# Mutating a minibinder against a bacterial mRNA interferase

The binder covers a surface of a bacterial mRNA interferase where nonpolar side chains from helices adjoin strands with exposed backbone groups, with charged residues around the rim.

Target sequence: MVTRFEIYFVEFDPTKGSENNKTRPGVILSPDEMNNALNTVIIAPLTSTLKNYPSRIDCKVESKKGQIALDQLRCVDKSRLKKRLAILSENEQTEVLEVLRQMFSK

Starting binder sequence: GKKELSFDEFIKELVKFFLKNKKKFKKEEYKNAEGIKKIFEALIKNIEKEKKVKFSDESIDIFLRLGFFLVKNELNQ

Computed backbone of the complex, before any changes:
Amino acid sequence: MVTRFEIYFVEFDPTKGSENNKTRPGVILSPDEMNNALNTVIIAPLTSTLKNYPSRIDCKVESKKGQIALDQLRCVDKSRLKKRLAILSENEQTEVLEVLRQMFSK
Amino acid sequence: GKKELSFDEFIKELVKFFLKNKKKFKKEEYKNAEGIKKIFEALIKNIEKEKKVKFSDESIDIFLRLGFFLVKNELNQ
């Protein structure tokens, strides 16, 4: 149903909310084995606040500049994935995988 | 140095472990944060022994947080 590297609007506030400002873009980073087996996915938020951190990866979604915040990984239930926006480019996917390797290997 | 288990390989192990133990996580003794974290701490130690790898302190902290929130999100069903 959902696939790794897809970008969704993600509902971060579990209370009732009808405003778009309660959903923010997030990238699915969990492997598809998890995405297919569980109700939960691992996601990194996309942010327009640009930082010079090694855990931040530059990206574009619908021509808007942003960063994937790998320092803010979180688990969310699939029900909070509201609308699919895009998928990371091949170059963006490669950069994500490289930084994940650096963050989790010695 | 030796290569650590990759993020993807660890997530696969985490998922297998959760599915194998899903019913145990529903029991009262596993409903608090400390109990859940101890279980995943033991899992990490077993992986380190079996695979002969060493996780950094930062990786362990992230893995424990992911394990905790995985249980919480899945048991809200």

The 77-residue binder meets this surface mainly through its first and third helices. Each step mutates the baseline, the best design so far, and is compared with it. All structures and effects come from computational prediction rather than measurement.

## Aspartate in place of Ser59

Binder Ser59, in the third helix, hydrogen-bonds to the backbone of target Met103. With aspartate here, the binder shows a predicted loss in affinity relative to the starting design. No reliable binding position emerges. A larger, charged side chain may fit poorly so close to the target's backbone.

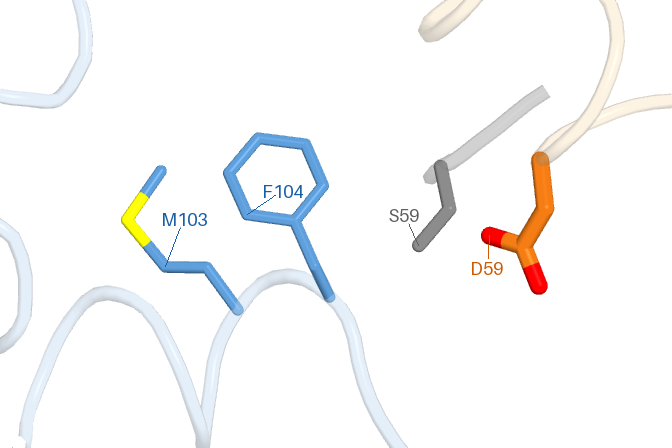
Aspartate in place of Ser59, overlaid on the earlier pose near target Met103 and Phe104, with the old side chain gray, the new one orange and target residues blue. In every panel, a dashed line is a polar contact in that particular model; the text follows the consensus of the predictions, so the two can differ.

## Glutamate in place of Lys54

Binder Lys54 lies in a loop and has no lasting contact with the target. Predicted engagement by the glutamate variant intensifies, and it becomes the baseline. Glu54 also lacks a lasting contact, though the binder shifts position. The charge reversal may act at a distance, but the contacts do not explain the gain.

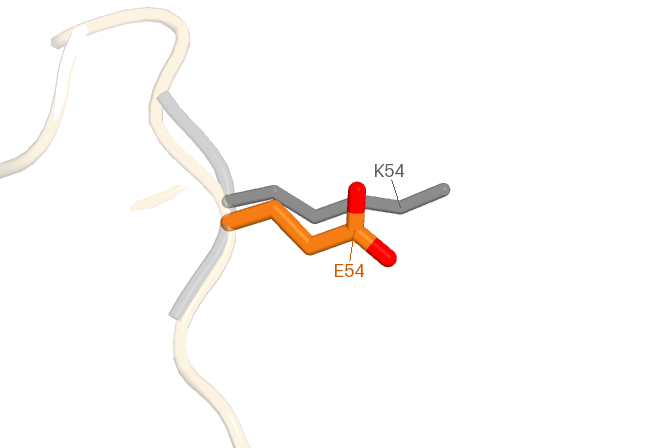
Glutamate in place of Lys54, with no target residue near enough to draw.

## Tryptophan in place of Ile62, valine in place of Phe63

Both binder residues rest against target Phe104 from the third helix. The computed effect of the pair is reduced engagement, so the baseline stands. The binder shifts, bringing Trp62 against the target's Arg4, Pro31, Leu97, Leu100 and Arg101, and Val63 against its Pro31 and Met34. Binder Glu4 and Ser59 lose their hold on the target's C-terminal region. The new contacts apparently fail to make up for the disrupted fit around Phe104.

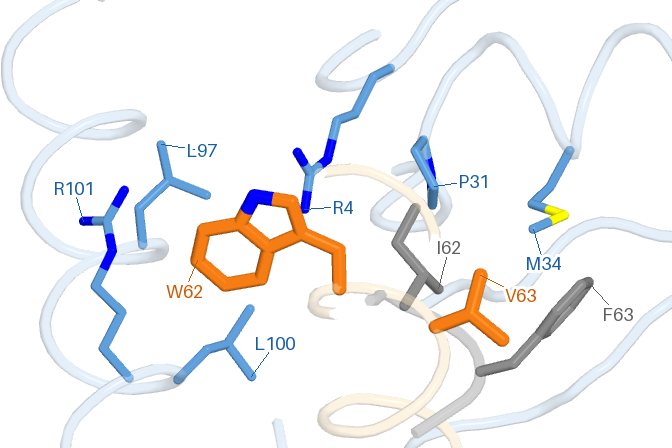
Tryptophan in place of Ile62 and valine in place of Phe63, with the old binder overlaid on the new pose beside target Arg4, Pro31, Met34, Leu97, Leu100 and Arg101.

## Glutamine in place of Lys72

Binder Lys72, in the third helix, makes no persistent target contact. The glutamine variant's predicted affinity is lower than the baseline's, and the mutation is dropped. The binder docks differently, yet Gln72 makes no persistent contact either, leaving the cause unclear.

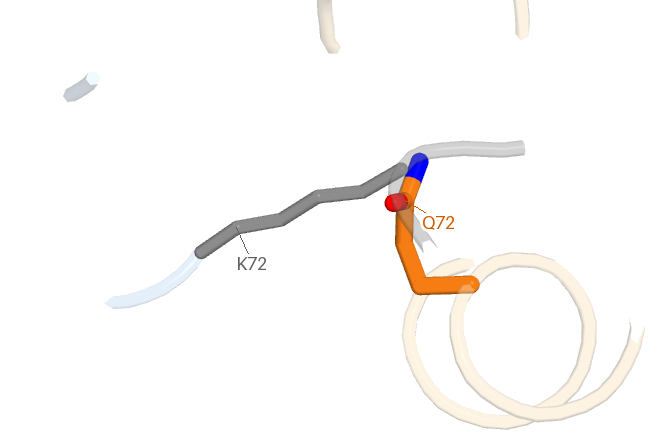
Glutamine in place of Lys72, with the old binder overlaid on the new pose and no target residue within drawing range.

## Arginine in place of Lys12, glycine in place of Glu74

Binder Lys12, in the first helix, forms a salt bridge with target Glu33. Binder Glu74, in the third, lies against target Leu38, Asn39 and Thr40, hydrogen-bonding to the backbone of the last two and to the Thr40 side chain. After both mutations, the binder shows a large predicted loss in affinity, and the baseline stays. The complex cannot be modelled reliably. Arginine keeps the positive charge while glycine removes a hydrogen-bonding side chain, making position 74 the likelier cause, though neither is tested alone.

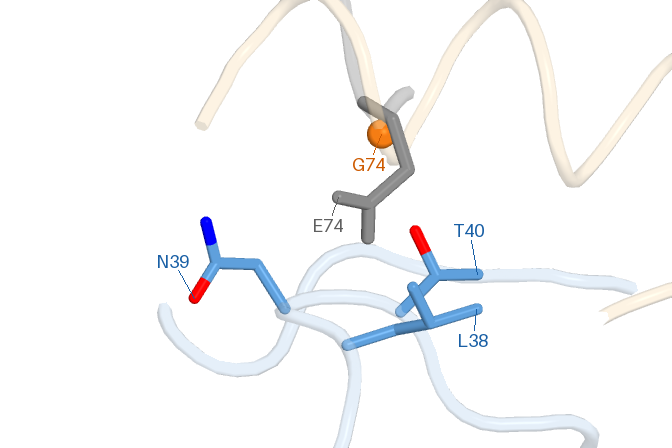
Glycine in place of Glu74, overlaid on the earlier pose near target Leu38, Asn39 and Thr40.

## Leucine in place of Asn73

Binder Asn73, late in the third helix, touches target Thr40 and hydrogen-bonds to the backbone of target Cys75. Predicted engagement by the leucine variant wanes sharply, and the baseline is kept. No dependable docking is found. Leucine cannot make that hydrogen bond, which in this design may leave the strand's backbone without a polar partner.

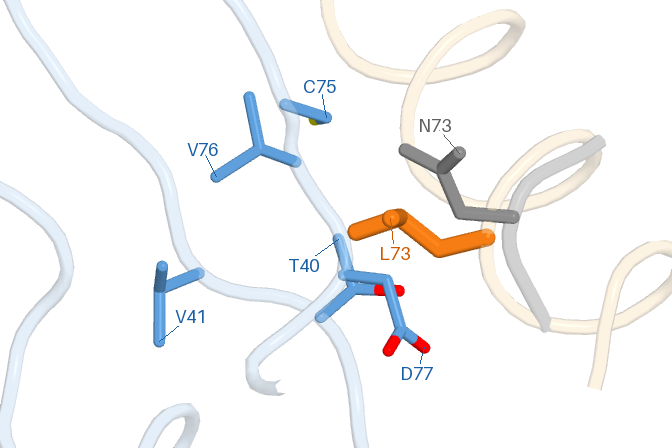
Leucine in place of Asn73, overlaid on the earlier pose near target Thr40, Val41, Cys75, Val76 and Asp77.

## Proline in place of Val15, phenylalanine in place of Leu70

Binder Val15, in the first helix, contacts target Met34 and Leu38, and binder Leu70, in the third, also meets Leu38. Together the mutations reduce computed engagement, and neither is retained. The binder sits differently, with Pro15 off the target and Phe70 against target Leu73. Proline tends to distort helices and phenylalanine needs more room, so either could upset the fit around Leu38.

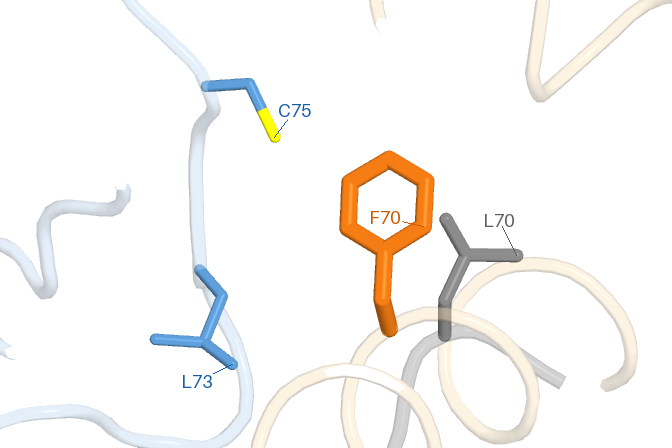
Phenylalanine in place of Leu70, with the old binder overlaid on the new pose near target Leu73 and Cys75.

## Glutamine in place of Asp8, isoleucine in place of Leu66

Binder Asp8, in the first helix, forms a salt bridge with target Arg4 and touches Pro31. Binder Leu66, in the third, nestles among the target's Ile42, Leu73, Arg74 and Cys75. This variant's predicted affinity is far lower than the baseline's, and it is discarded. Its position on the target is uncertain. Glutamine gives up the charge and isoleucine branches closer to the backbone, and either change could be responsible.

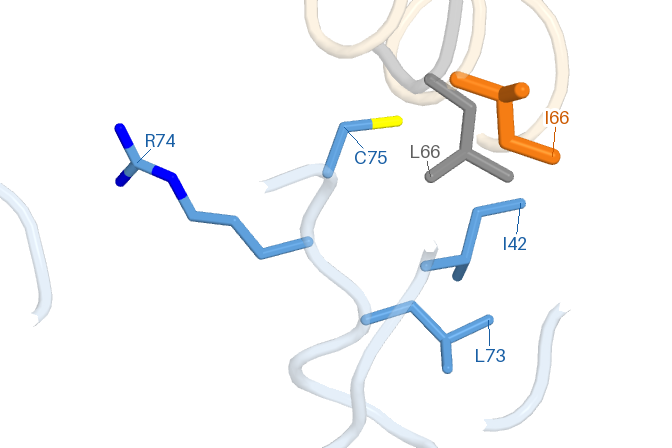
Isoleucine in place of Leu66, overlaid on the earlier pose among target Ile42, Leu73, Arg74 and Cys75.

## Phenylalanine in place of Leu66

Binder Leu66, lying against target Ile42 and its neighbors, now changes alone. With phenylalanine, the binder shows a large predicted loss in affinity, so leucine remains. Again no convincing complex forms. Together with the isoleucine variant, this suggests that the site requires a particular shape as well as nonpolar character.

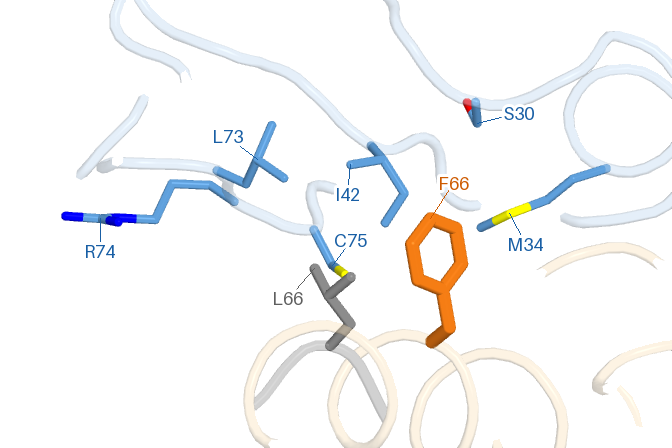
Phenylalanine in place of Leu66, with target Ser30, Met34, Ile42, Leu73, Arg74 and Cys75.

## Glycine in place of Ser59

In the baseline, binder Ser59 bonds to the backbone of target Met103 and touches Phe104. Predicted engagement by the glycine variant intensifies greatly, making it the new baseline. Gly59 bonds to Met103 backbone to backbone. Binder Glu54 gains a similar bond to target Lys106, binder Ser56 bonds to the Met103 backbone, and binder Phe10 reaches Phe104. Binder Ile11 and Leu70 lose contact with target Met34 and Leu38, respectively. Removing the side chain probably lets the two chains approach more closely, consistent with the loss seen for aspartate.

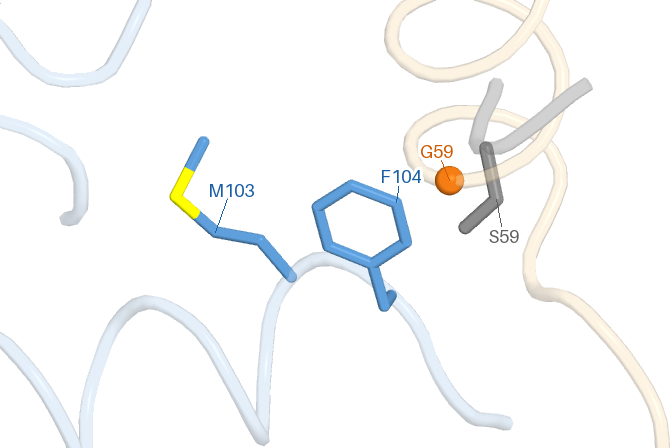
Glycine in place of Ser59, beside target Met103 and Phe104.

## Phenylalanine in place of Lys12, tyrosine in place of Phe55

Binder Lys12 now only grazes target Glu33, while binder Phe55, in a loop, brushes target Phe104 and Lys106. The computed effect of the pair is sharply reduced engagement, and the baseline holds. The variant has no well-defined placement. Removing a positive charge near Glu33 or adding a hydroxyl to the loop could matter, but such faint contacts explain little.

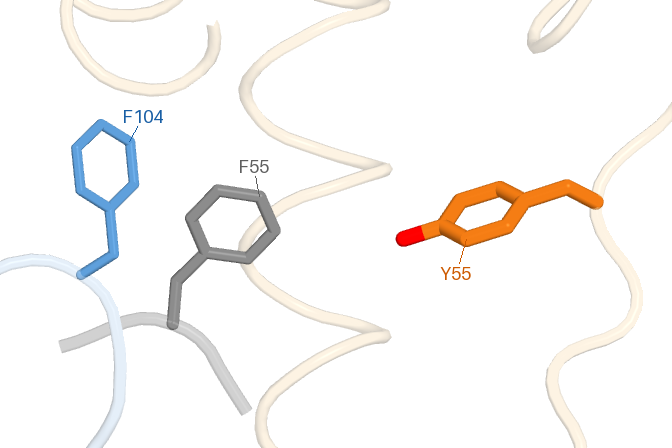
Tyrosine in place of Phe55, overlaid on the earlier pose near target Phe104.

## Glutamate in place of Phe69, leucine in place of Asn73

Binder Phe69, in the third helix, lies against target Arg74 and Cys75, while binder Asn73 touches Thr40 and bonds to the Cys75 backbone. This variant's predicted affinity is higher than the baseline's, and both mutations are carried forward. Glu69 now bonds to that backbone, and binder Leu73 rests on target Cys75 and Val76. Binder Gln77 gains a hydrogen bond to target Asp77 and binder Leu70 regains Leu38, while a few other contacts lapse.

The same leucine alone gave a large predicted loss. Glu69 may make it acceptable by taking over the backbone bond, although Gly59 has also been added since then and Glu69 is never tested separately.

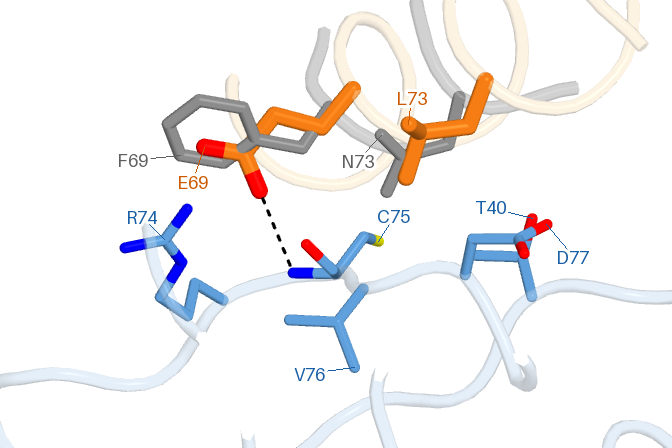
Glutamate in place of Phe69 and leucine in place of Asn73, with target Thr40, Arg74, Cys75, Val76 and Asp77.

## Glutamate in place of Asp8, lysine in place of Val15

Binder Asp8 pairs with target Arg4 and touches Pro31, and binder Val15 covers target Met34 and Leu38. After both mutations, the binder shows a large predicted loss in affinity, and neither is kept. Glu8 preserves the salt bridge but leaves Pro31, while Lys15 lies against target Glu33, Met34 and Leu38. Binder Glu69 gains a salt bridge to target Arg74, and binder Gln77 loses its bond to Asp77. A charge on the nonpolar patch may be costly, as may the longer side chain at position 8.

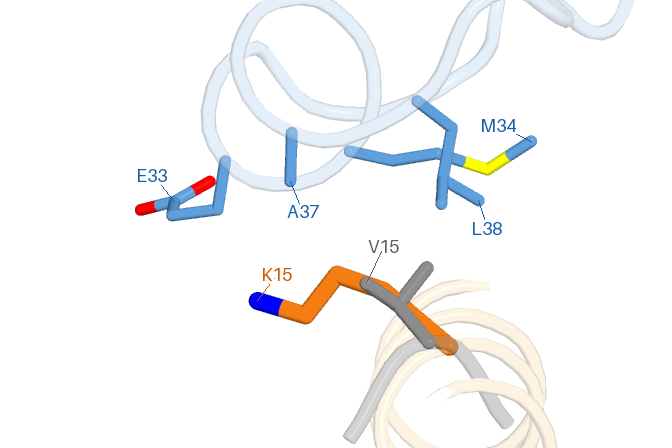
Lysine in place of Val15, with target Glu33, Met34, Ala37 and Leu38.

## Phenylalanine in place of Tyr30

Binder Tyr30 occupies a loop with no stable target contact. Predicted engagement by the phenylalanine variant persists essentially unchanged, and the baseline stays. Phe30 also remains clear of the target, so the hydroxyl appears unimportant to the interface.

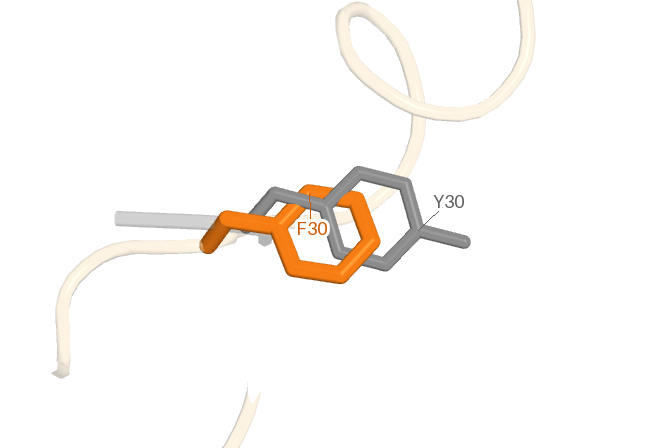
Phenylalanine in place of Tyr30, with no target residue nearby to show.

## Methionine in place of Val15

Binder Val15, against target Met34 and Leu38, now changes alone. Computed engagement with methionine is comparable to the baseline's, and valine is retained. Met15 keeps both contacts and reaches target Glu33. Binder Glu4 and Ile62 gain contacts, but binder Phe18 and Leu19 leave Leu38 and binder Lys12 leaves Glu33. The site seems to accept a longer nonpolar side chain without net benefit.

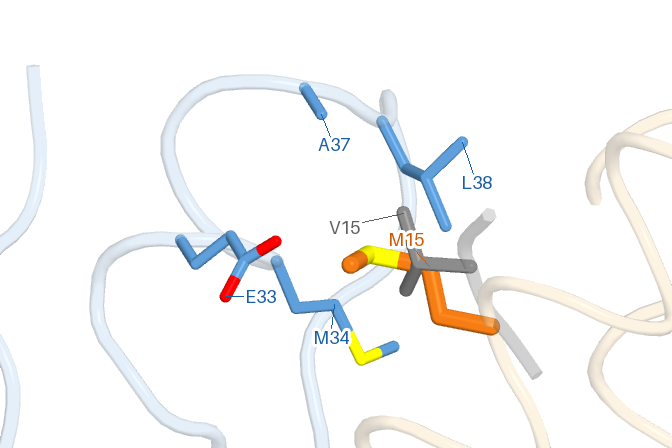
Methionine in place of Val15, with target Glu33, Met34, Ala37 and Leu38.

## Glutamine in place of Glu69, methionine in place of Leu70

Binder Glu69 bonds to the backbone of target Cys75, and binder Leu70 contacts target Met34 and Leu38. This variant's predicted affinity is about the same as that of the baseline, which is kept. Gln69 preserves the bond, and Met70 holds Leu38 while trading Met34 for target Thr40. Hydrogen bonding therefore seems more important than charge at position 69.

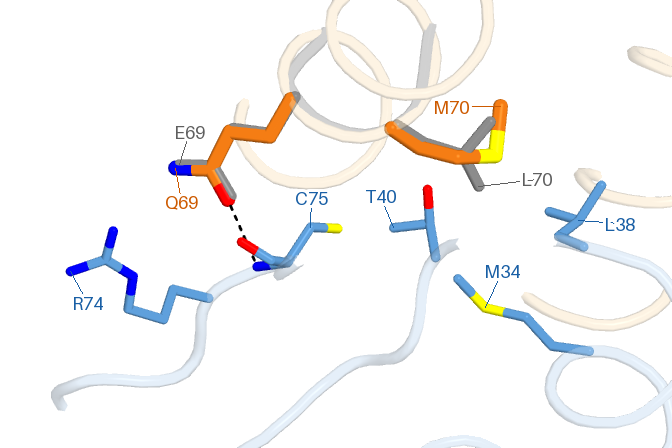
Glutamine in place of Glu69 and methionine in place of Leu70, with target Met34, Leu38, Thr40, Arg74 and Cys75.

## The resulting design

The best design carries Glu54, Gly59, Glu69 and Leu73. Its interface is modelled with confidence, and its predicted binding is far better than that of the starting design.

Final binder sequence: GKKELSFDEFIKELVKFFLKNKKKFKKEEYKNAEGIKKIFEALIKNIEKEKKVEFSDEGIDIFLRLGFELVKLELNQ

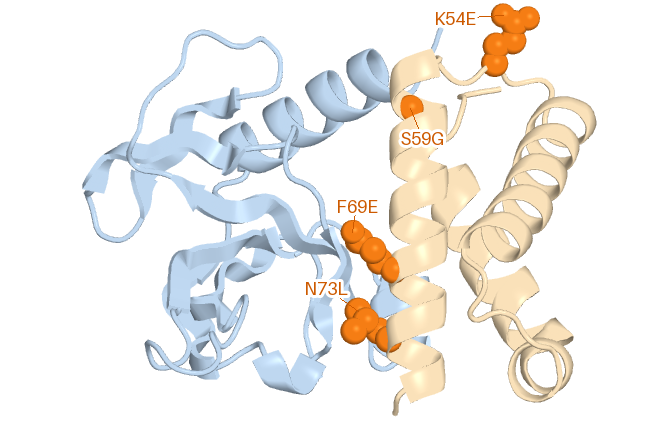
The whole final complex, with the target pale blue, the binder pale orange and side chains that differ from the start as orange spheres.

## What the predictions favor on this target

The predictions favor nonpolar cover over the target's Met34, Leu38, Ile42 and Phe104, supplied by binder Phe7, Ile11, Val15, Ile62, Phe63, Leu66 and Leu70. Methionine is tolerated at position 15 and, alongside Gln69, at position 70. Position 66 favors leucine.

Hydrogen bonds to the target's backbone surround this core. Glycine is preferred at binder position 59, apparently letting the adjacent loop lie along target Met103 to Lys106, where binder Glu54 ends up in a salt bridge. Binder Glu74 anchors target Asn39 and Thr40. The target's Cys75 backbone appears to need a polar partner, either asparagine at binder position 73 or glutamate or glutamine at 69. At the rim, binder Asp8 and Lys12 complement target Arg4 and Glu33.

The predictions argue against aspartate at binder position 59, phenylalanine at 66, glutamine at 72 and leucine at 73 without another partner for Cys75. On the weaker evidence of paired mutations, they also disfavor proline or lysine at 15, reshaping positions 62 and 63, and replacing Asp8, Lys12 or Glu74.